# Mutating a minibinder against a Cytophagales nitrite reductase

Target, NO-forming nitrite reductase from Cytophagales (possibly a single domain): MKFKQYWTHGRMLYKKHCIGCHQNDGSGLAQLIPPLAGADFLENRERVVCVIKHGQQGEVVVNGITYNGVMPASPQLQALDIAEIATYILNSWGNEGGFLGVQEAEAMLKNCKEKE

Starting minibinder, 87 residues: NEEIERINMNNFLEVVKEAIRSGKVPFDKELLREIIKAILKVVETEEDLMKEFEKELLKEFKKDKDLRKELRKQVKKALKEIKKRKQ

The predicted pose of the binder on its target:
Amino acid sequence: MKFKQYWTHGRMLYKKHCIGCHQNDGSGLAQLIPPLAGADFLENRERVVCVIKHGQQGEVVVNGITYNGVMPASPQLQALDIAEIATYILNSWGNEGGFLGVQEAEAMLKNCKEKE
Amino acid sequence: NEEIERINMNNFLEVVKEAIRSGKVPFDKELLREIIKAILKVVETEEDLMKEFEKELLKEFKKDKDLRKELRKQVKKALKEIKKRKQ
Repeated sequence: MKFKQYWTHGRMLYKKHCIGCHQNDGSGLAQLIPPLAGADFLENRERVVCVIKHGQQGEVVVNGITYNGVMPASPQLQALDIAEIATYILNSWGNEGGFLGVQEAEAMLKNCKEKE
Repeated sequence: NEEIERINMNNFLEVVKEAIRSGKVPFDKELLREIIKAILKVVETEEDLMKEFEKELLKEFKKDKDLRKELRKQVKKALKEIKKRKQ
């Protein structure tokens, strides 16, 4: 029940904030925007939470491919929003990452470190 | 919904602008065509948003005649597609 609510709300938030770049199918865009569907990056759940909130700069390797674009921060998104978006991403397109709750997201957000 | 289309267009546009300005992502006609295909999925019904996207990218390609020409060509095709969707 709680998982389904997070996934459904996460999908709505994904469509509002993420879909323009990562696409409806999580495929990203060539060498510019990394995929989320089947992405090995998702193995690091804390990093996923932190990147959603604070963005990403510098090189990142996803499924063996190097991306060096900039993902903008989303400072307006709060811990519940991020938990819901992450739950959607982690459990869509064949991904099987499991539930990410708001308390888990809150703890992860406290440990985020700015990196370039 | 125009609000959602605008939010996603603005987010995507900023990512594209940063990629162009950084010079760390090779920008060629093929990537530009993929970018226009992607944004067409986002600004499905709003011609004004597509024109705004074009205007902002033209500012980034001031010195590249081939990319400016390709951008205008691809946006013209995208605008025709948006008009068909509204009929």

The site comprised a helical stretch of the target, Lys15 to Cys21, and loop residues including Leu29 to Ile33, Asn68 to Val70, and Pro72. All structures and binding effects here came from computation rather than experiment.

In the starting model, binder helix 1 made most of the contacts. Its Ile4 lay against target Lys16, and its Asn8 hydrogen-bonded to the backbone of target Lys15, Lys16 and Gly20. Binder Phe12 met target Cys21, Leu29 and Ile33, binder Val15 met target Leu32 and Ile33, and binder Glu18 met target Val70. From helix 2, Val42 rested on target Gly20.

All mutations were in the binder. Each variant was built on and compared with the best design so far, called the reference, and its mutations were kept only if it became the new reference.

## Phe12Leu + Glu14Lys

Phe12Leu + Glu14Lys likely favored complex formation by a large margin, and this variant became the reference. In helix 1, Leu12 kept only target Cys21 of the phenylalanine's partners, while Lys14 reached target Pro72, where the glutamate had made no lasting contact. In helix 2, Ala38 gained target Leu29 and Val42 gained target Ile19. Removing the ring may have let helix 2 settle closer, and lysine's long aliphatic stem suits a proline ring, but neither mutation was tested alone.

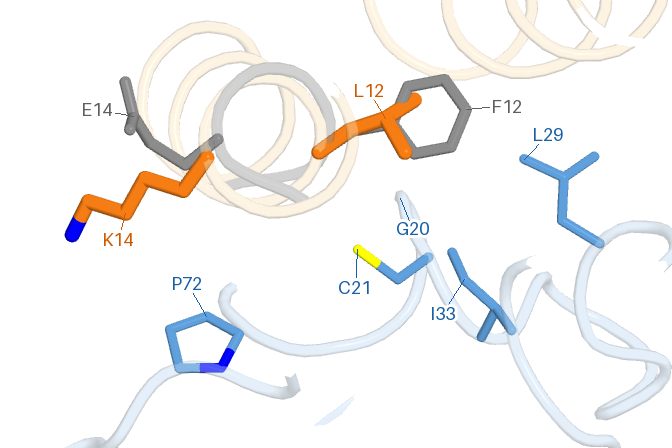
Phe12Leu + Glu14Lys near target Cys21, Leu29, Ile33 and Pro72, with old side chains in gray, new ones in orange and target residues in blue. These views use one predicted model apiece and draw its polar contacts as dashes; only those that persist from model to model count as bonds in the text.

## Asn8Met + Ala38Asp

Our model suggested that Asn8Met + Ala38Asp severely hindered recognition of the target. No reliable pose emerged. Methionine cannot reproduce the asparagine amide's hydrogen bonds to the target backbone, and aspartate put a charge where alanine had touched hydrophobic target Leu29. Either could have been responsible.

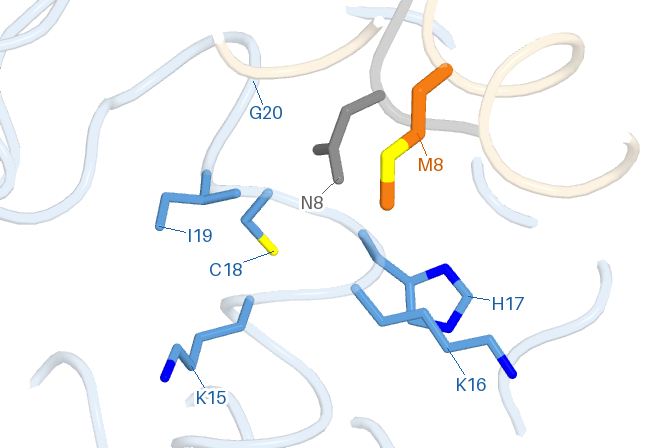
Asn8Met beside target Lys15 to Gly20.

## Asn8Gly + Lys24His

The predicted verdict on Asn8Gly + Lys24His was greatly reduced binding. The binder could not be placed with confidence. Glycine removed the hydrogen-bonding side chain altogether and also tends to loosen helices. In the loop after helix 1, histidine replaced a longer, more flexible lysine that had lain against target Asn68.

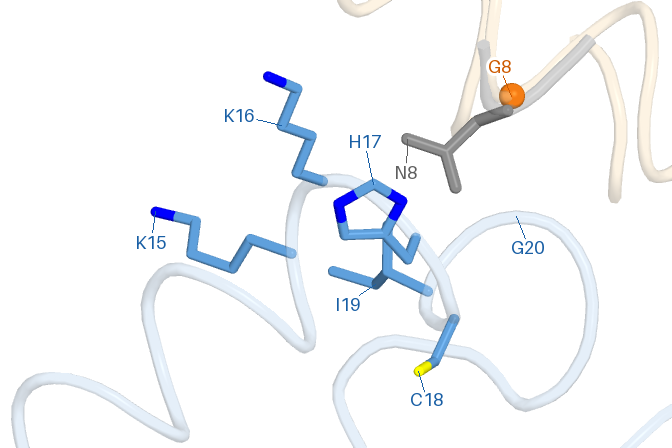
Asn8Gly next to target Lys15 to Gly20.

## Asn8Met + Leu12Ser + Val15Tyr + Val42Thr

These four mutations likely disfavored complex formation strongly. The pose was uncertain. Besides losing the Asn8 amide, the binder acquired polar groups at three greasy contacts: position 12 on target Cys21, position 15 on target Leu32, Ile33 and Pro72, and position 42 on target Ile19 and Gly20. The damage could not be assigned to any one change.

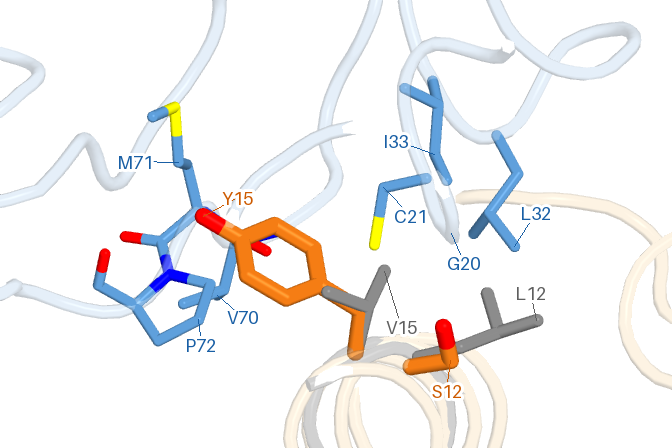
Val15Tyr and Leu12Ser, laid onto the reference pose, near target Cys21, Leu32, Ile33 and Pro72.

## Ser22Thr + Val43Ile

Our model suggested that Ser22Thr + Val43Ile enhanced recognition of the target, making this the new reference. Neither position, in helices 1 and 2 respectively, touched the target consistently before or after. Elsewhere, binder Asn8 added a hydrogen bond to the backbone of target Ile19 and binder Ile35 gained target Leu29, while binder Val42 lost target Gly20. The slightly larger side chains may have adjusted how the helices sat, an indirect effect at best.

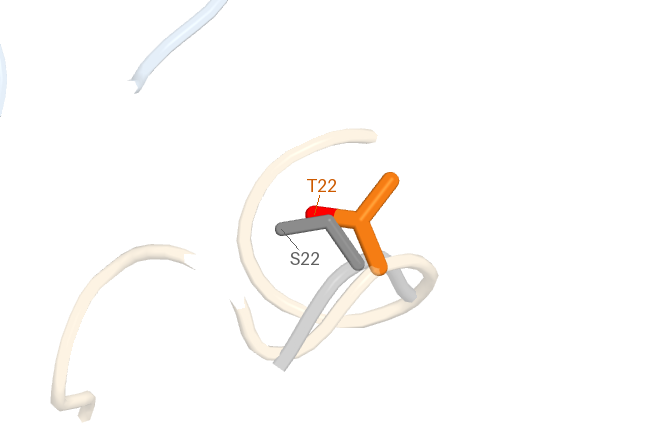
Ser22Thr, with no target residue close enough to be drawn.

## Asn8Glu + Asn11Thr + Glu30Asp + Ala38Ile

The computed verdict on this combination was much weaker binding. No dependable pose was found. Binder Asn8 and Asn11 had both hydrogen-bonded to the target backbone, the latter at His17. Glutamate cannot donate to backbone carbonyls, and threonine may have been too short to substitute. In helix 2, Ile38 added bulk facing target Leu29, while position 30 had had no regular partner.

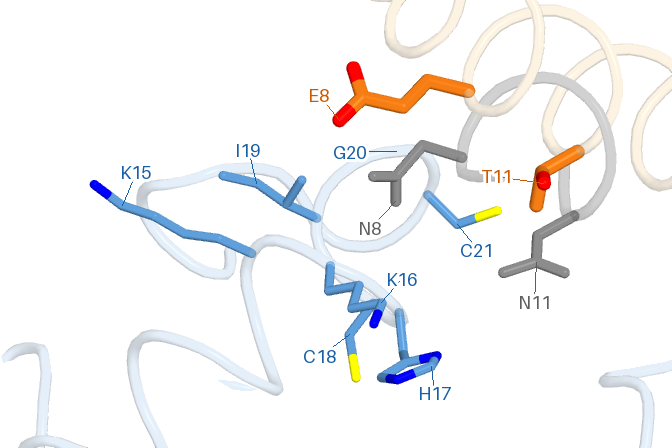
Asn8Glu and Asn11Thr along target Lys15 to Cys21.

## Glu3Arg + Val15Phe

Glu3Arg + Val15Phe likely carried a heavy penalty for complex formation. The model gave no trustworthy pose. Binder Val15 had nestled among target Leu32, Ile33 and Pro72, where a phenyl ring may not have fitted despite being hydrophobic. Binder Glu3 had only grazed target Lys16, though arginine there could have introduced charge repulsion.

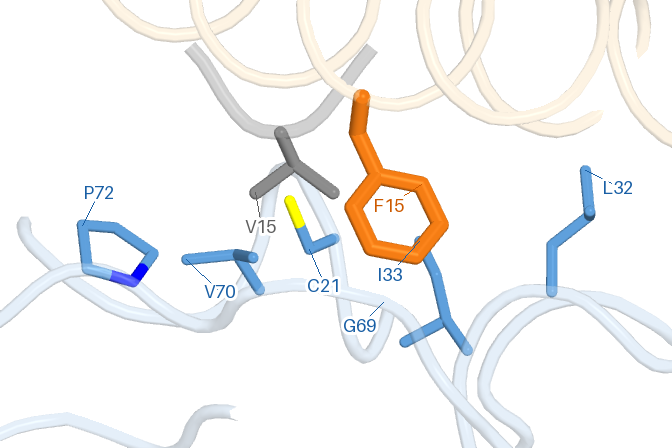
Val15Phe facing target Leu32, Ile33, Val70 and Pro72.

## Lys14Asn + Val15Ile

Our model suggested that Lys14Asn + Val15Ile sharply impaired recognition. The binder's placement was again unresolved. Asparagine lacks the long stem that Lys14 had laid on target Pro72, and isoleucine added a carbon against target Leu32, Ile33 and Pro72. Even that small enlargement may have mattered, although its effect could not be separated from that of Lys14Asn.

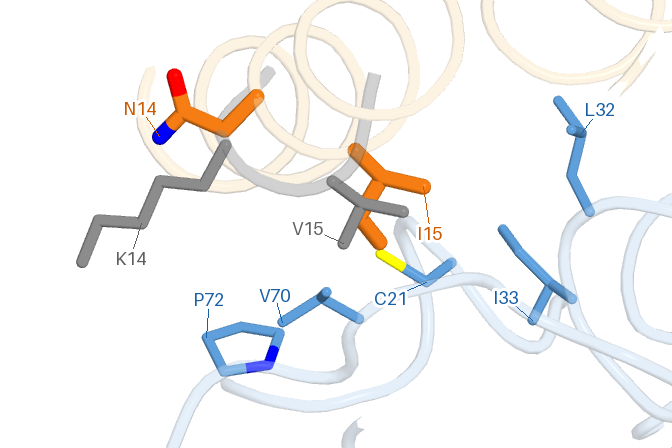
Val15Ile and Lys14Asn near target Leu32, Ile33 and Pro72.

## Asn8Met + Lys14Leu

The verdict on Asn8Met + Lys14Leu was a large drop in predicted binding. Met8 lay against target Lys16 and Ile19 but made none of the asparagine's hydrogen bonds. Binder Asn11 also lost its bond to target His17, and binder Ile7 left target Lys16. Leu14 kept target Pro72 and added Val70, so nonpolar contact apparently did not make up for the lost polar anchoring.

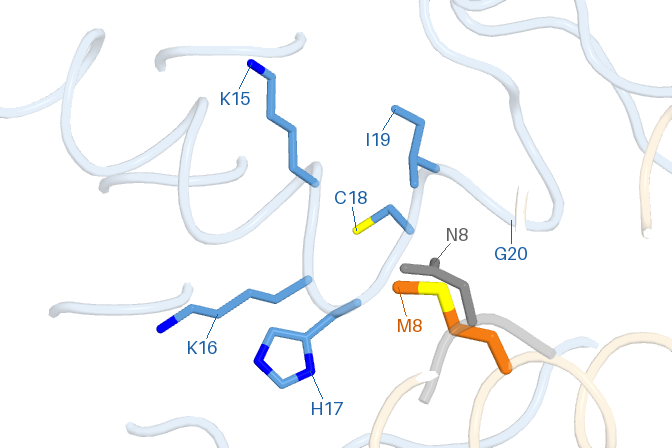
Asn8Met alongside target Lys15 to Gly20.

## Lys24Glu + Leu31Val

Lys24Glu + Leu31Val likely set complex formation back a long way. No convincing pose remained. The first mutation reversed the charge of the loop residue touching target Asn68. The second shortened a helix 2 residue that had only brushed target Leu29 to Leu32. Such modest contacts did not readily explain the loss, and valine's poorer helix propensity may have contributed.

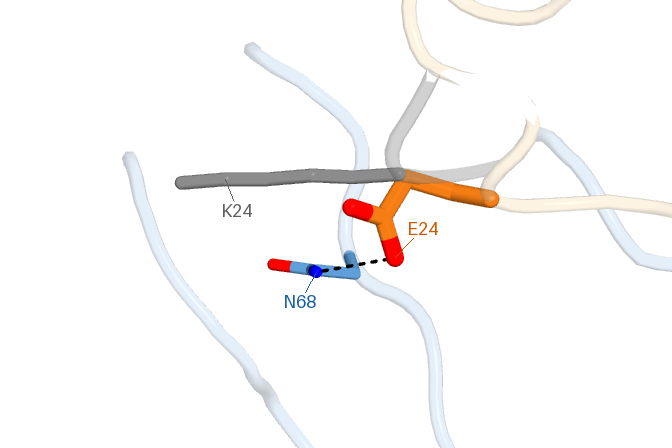
Lys24Glu beside target Asn68.

## Glu5Leu + Ile39Phe + Lys63Gly + Asp64Asn

Our model suggested that this set improved recognition, and it became the reference. Position 5 in helix 1, position 39 in helix 2 and loop positions 63 and 64 had no persistent target contact in either design. The only gain at the interface was binder Val42 returning to target Gly20. Better internal packing or a more relaxed loop was plausible, but the contacts did not establish a cause.

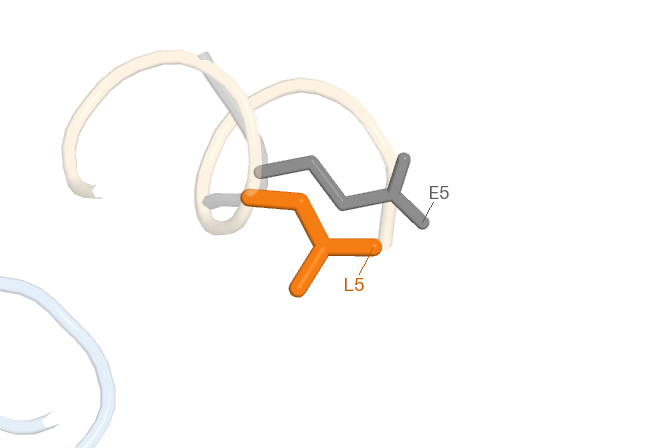
Glu5Leu, with no target residue near enough to show.

## Glu18Arg + Ile35Thr

The predicted verdict on Glu18Arg + Ile35Thr was essentially unchanged binding, so the reference stayed. Arg18 touched target Val70 as the glutamate had, suggesting that this contact depended on the aliphatic stem more than the charge. Thr35 only skimmed target Leu29, whereas isoleucine had packed against Leu29 and Leu32. That loss may have been offset as binder Asn8, Val25 and Leu31 gained packing on target Ile19, Asn68 and Leu32, respectively.

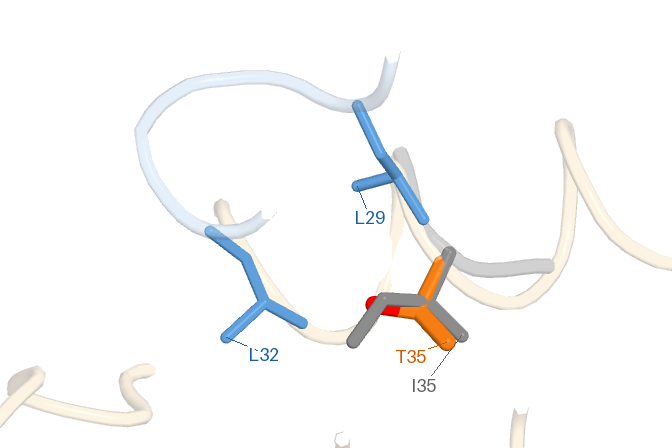
Ile35Thr opposite target Leu29 and Leu32.

## Ile7Asp + Asn8Gln + Leu12Met + Val42Tyr

This combination likely weakened complex formation greatly. Gln8 still hydrogen-bonded to the backbone of target Lys15, Lys16 and Gly20, but missed Ile19. Asp7 gave up the isoleucine's contact with target Lys16, Tyr42 kept target Gly20 but lost Ile19, and Met12 added target Ile33 to Cys21.

Binder Asn11 traded its bond to target His17 for contact with Pro72, and binder Glu34 left target Ala30. Keeping an amide at position 8 was thus not enough in this company, perhaps because the longer side chains displaced the helices.

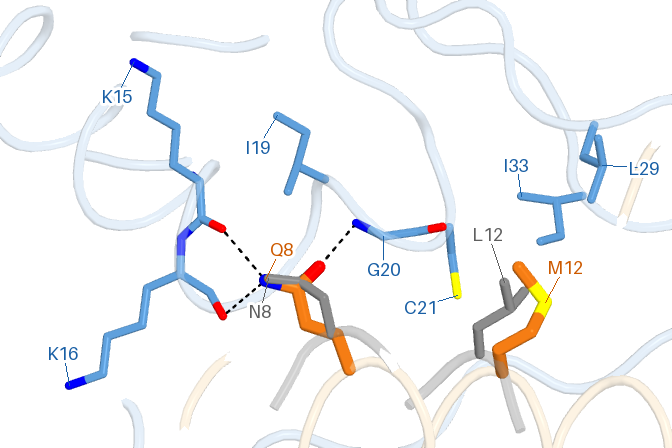
Asn8Gln and Leu12Met near target Lys15, Lys16, Ile19, Gly20, Cys21 and Ile33.

## Asn8Ile + Leu31Tyr

Our model suggested that Asn8Ile + Leu31Tyr badly hindered recognition. It offered no firm pose. Isoleucine put a branched hydrocarbon against target backbone groups that had been hydrogen-bonded, and tyrosine added a large ring where leucine had lightly touched target Leu29, Ala30 and Leu32.

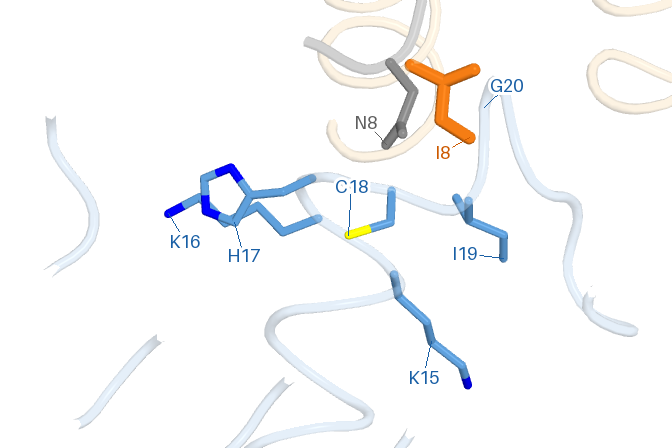
Asn8Ile facing target Lys15 to Gly20.

## Asn8Thr + Lys24Glu + Val25Pro + Glu34Asp

The computed verdict on these mutations was a steep loss of binding. The pose could not be determined reliably. Threonine's short hydroxyl side chain probably could not bridge the target backbone as Asn8 had. Glu24 and Pro25 altered the charge and flexibility of the loop that had met target Asn68 and Leu32, and Asp34 shortened the side chain that had reached target Ala30.

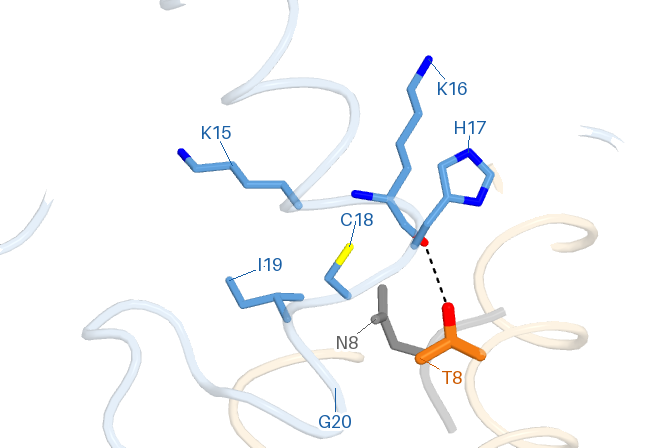
Asn8Thr near target Lys15 to Gly20.

## Asn8Asp + Val42Gln

Asn8Asp + Val42Gln likely disfavored complex formation substantially. Asp8 still touched target Gly20 but formed none of the backbone hydrogen bonds. Aspartate has nearly the shape of asparagine without its NH2 donor, which pointed to hydrogen-bond donation as the key property.

Gln42 gained a bond to the backbone of target Gly20 but lost the valine's contact with Ile19. Binder Ile4 and Ile7 also left target Lys16, and binder Asn11 lost target His17, as if the start of helix 1 had lifted away.

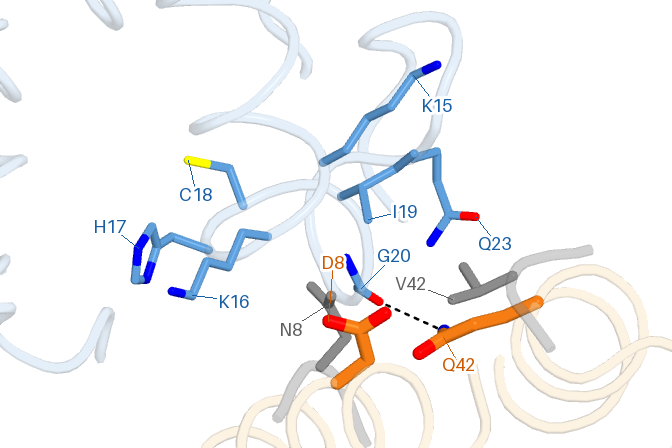
Asn8Asp and Val42Gln around target Lys15 to Gly20 and Gln23.

## Val25Ile + Ala38Val + Glu47Lys + Gln74Glu

Our model suggested that this set hindered recognition. Ile25 added target Gln31 and Asn68 to Leu32, and Val38 added target Gln23 to Leu29. However, binder Glu34 lost target Ala30 and binder Val42 lost target Ile19, so the added bulk may have propped helix 2 away. Positions 47 and 74, in helices 3 and 4, made no sustained contact before or after.

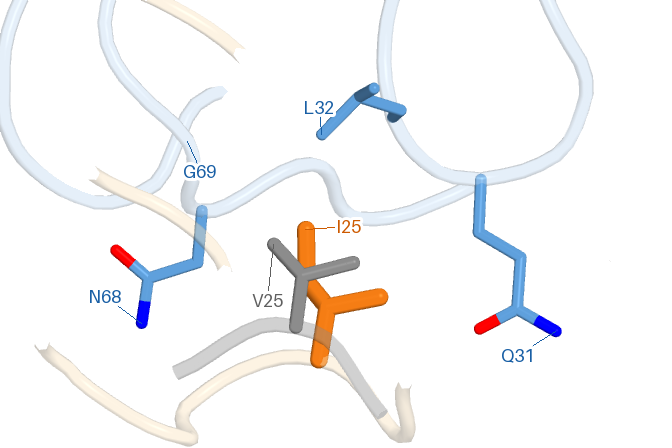
Val25Ile among target Gln31, Leu32, Asn68 and Gly69.

## Asn8Tyr + Leu31Met

The predicted verdict on Asn8Tyr + Leu31Met was far poorer binding. No credible pose was obtained. Tyrosine can donate a hydrogen bond, but from the end of a ring probably too long for the space Asn8 had occupied. Methionine was a milder change at the fringe of the interface, near target Leu29, Ala30 and Leu32.

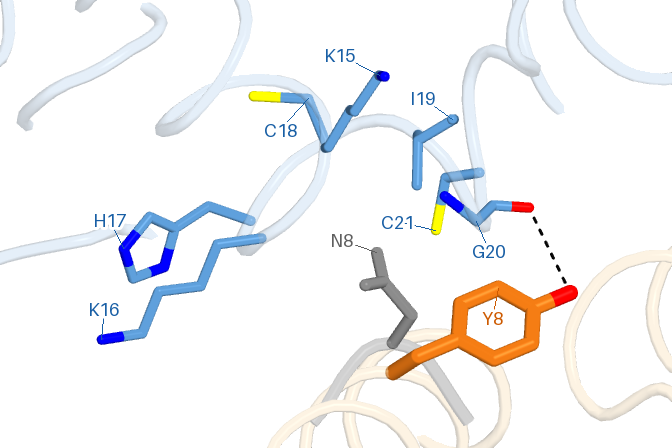
Asn8Tyr by target Lys15 to Cys21.

## Val15Leu + Lys24Tyr

Val15Leu + Lys24Tyr likely worked strongly against complex formation. Leu15 kept target Leu32 and Ile33 but lost Pro72, and binder Glu34 lost target Ala30. This outcome came despite Tyr24 keeping target Asn68 and adding packing and a backbone hydrogen bond at Gly69, and despite binder Leu31 settling onto target Leu32. Valine's compact shape may have mattered more than these gains.

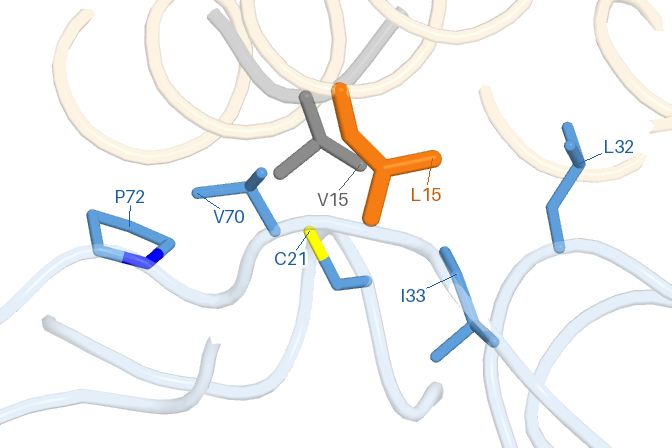
Val15Leu near target Leu32, Ile33 and Pro72.

## The resulting design

The best design overall carried Glu5Leu + Phe12Leu + Glu14Lys + Ser22Thr + Ile39Phe + Val43Ile + Lys63Gly + Asp64Asn. It was predicted to bind far better than the starting design, with a confidently modelled interface.

Final sequence: NEEILRINMNNLLKVVKEAIRTGKVPFDKELLREIIKAFLKVIETEEDLMKEFEKELLKEFKGNKDLRKELRKQVKKALKEIKKRKQ

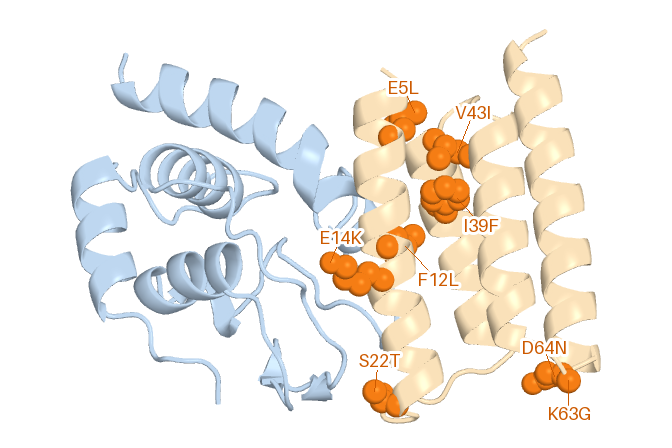
The final complex, with the target in pale blue, the binder in pale orange and side chains that differ from the start as orange spheres.

## What this target wants from a binder

The predictions favored a compact, neutral hydrogen-bond donor at binder position 8, where asparagine engaged the backbone of target Lys15, Lys16, Ile19 and Gly20. Every variant that replaced it fared much worse, though each also carried other mutations. Binder Asn11 extended this anchoring to target His17, while binder Ile4 and Ile7 covered target Lys16.

Around that anchor, the models preferred modestly sized hydrophobic side chains: Leu12 on target Cys21, Val15 on target Leu32, Ile33 and Pro72, Ala38 on target Leu29, and Val42 on target Ile19 and Gly20. Long lysines at binder positions 14 and 24 suited target Pro72 and Asn68. Positions 18 and 35 appeared more tolerant, at least when changed together.

The predictions argued against replacing Asn8 or Lys24, enlarging Val15 or Ala38, and putting polar groups at positions 12 or 42. They also favored some changes away from the interface, while extra contacts at its edges did not help in variants that lost central ones.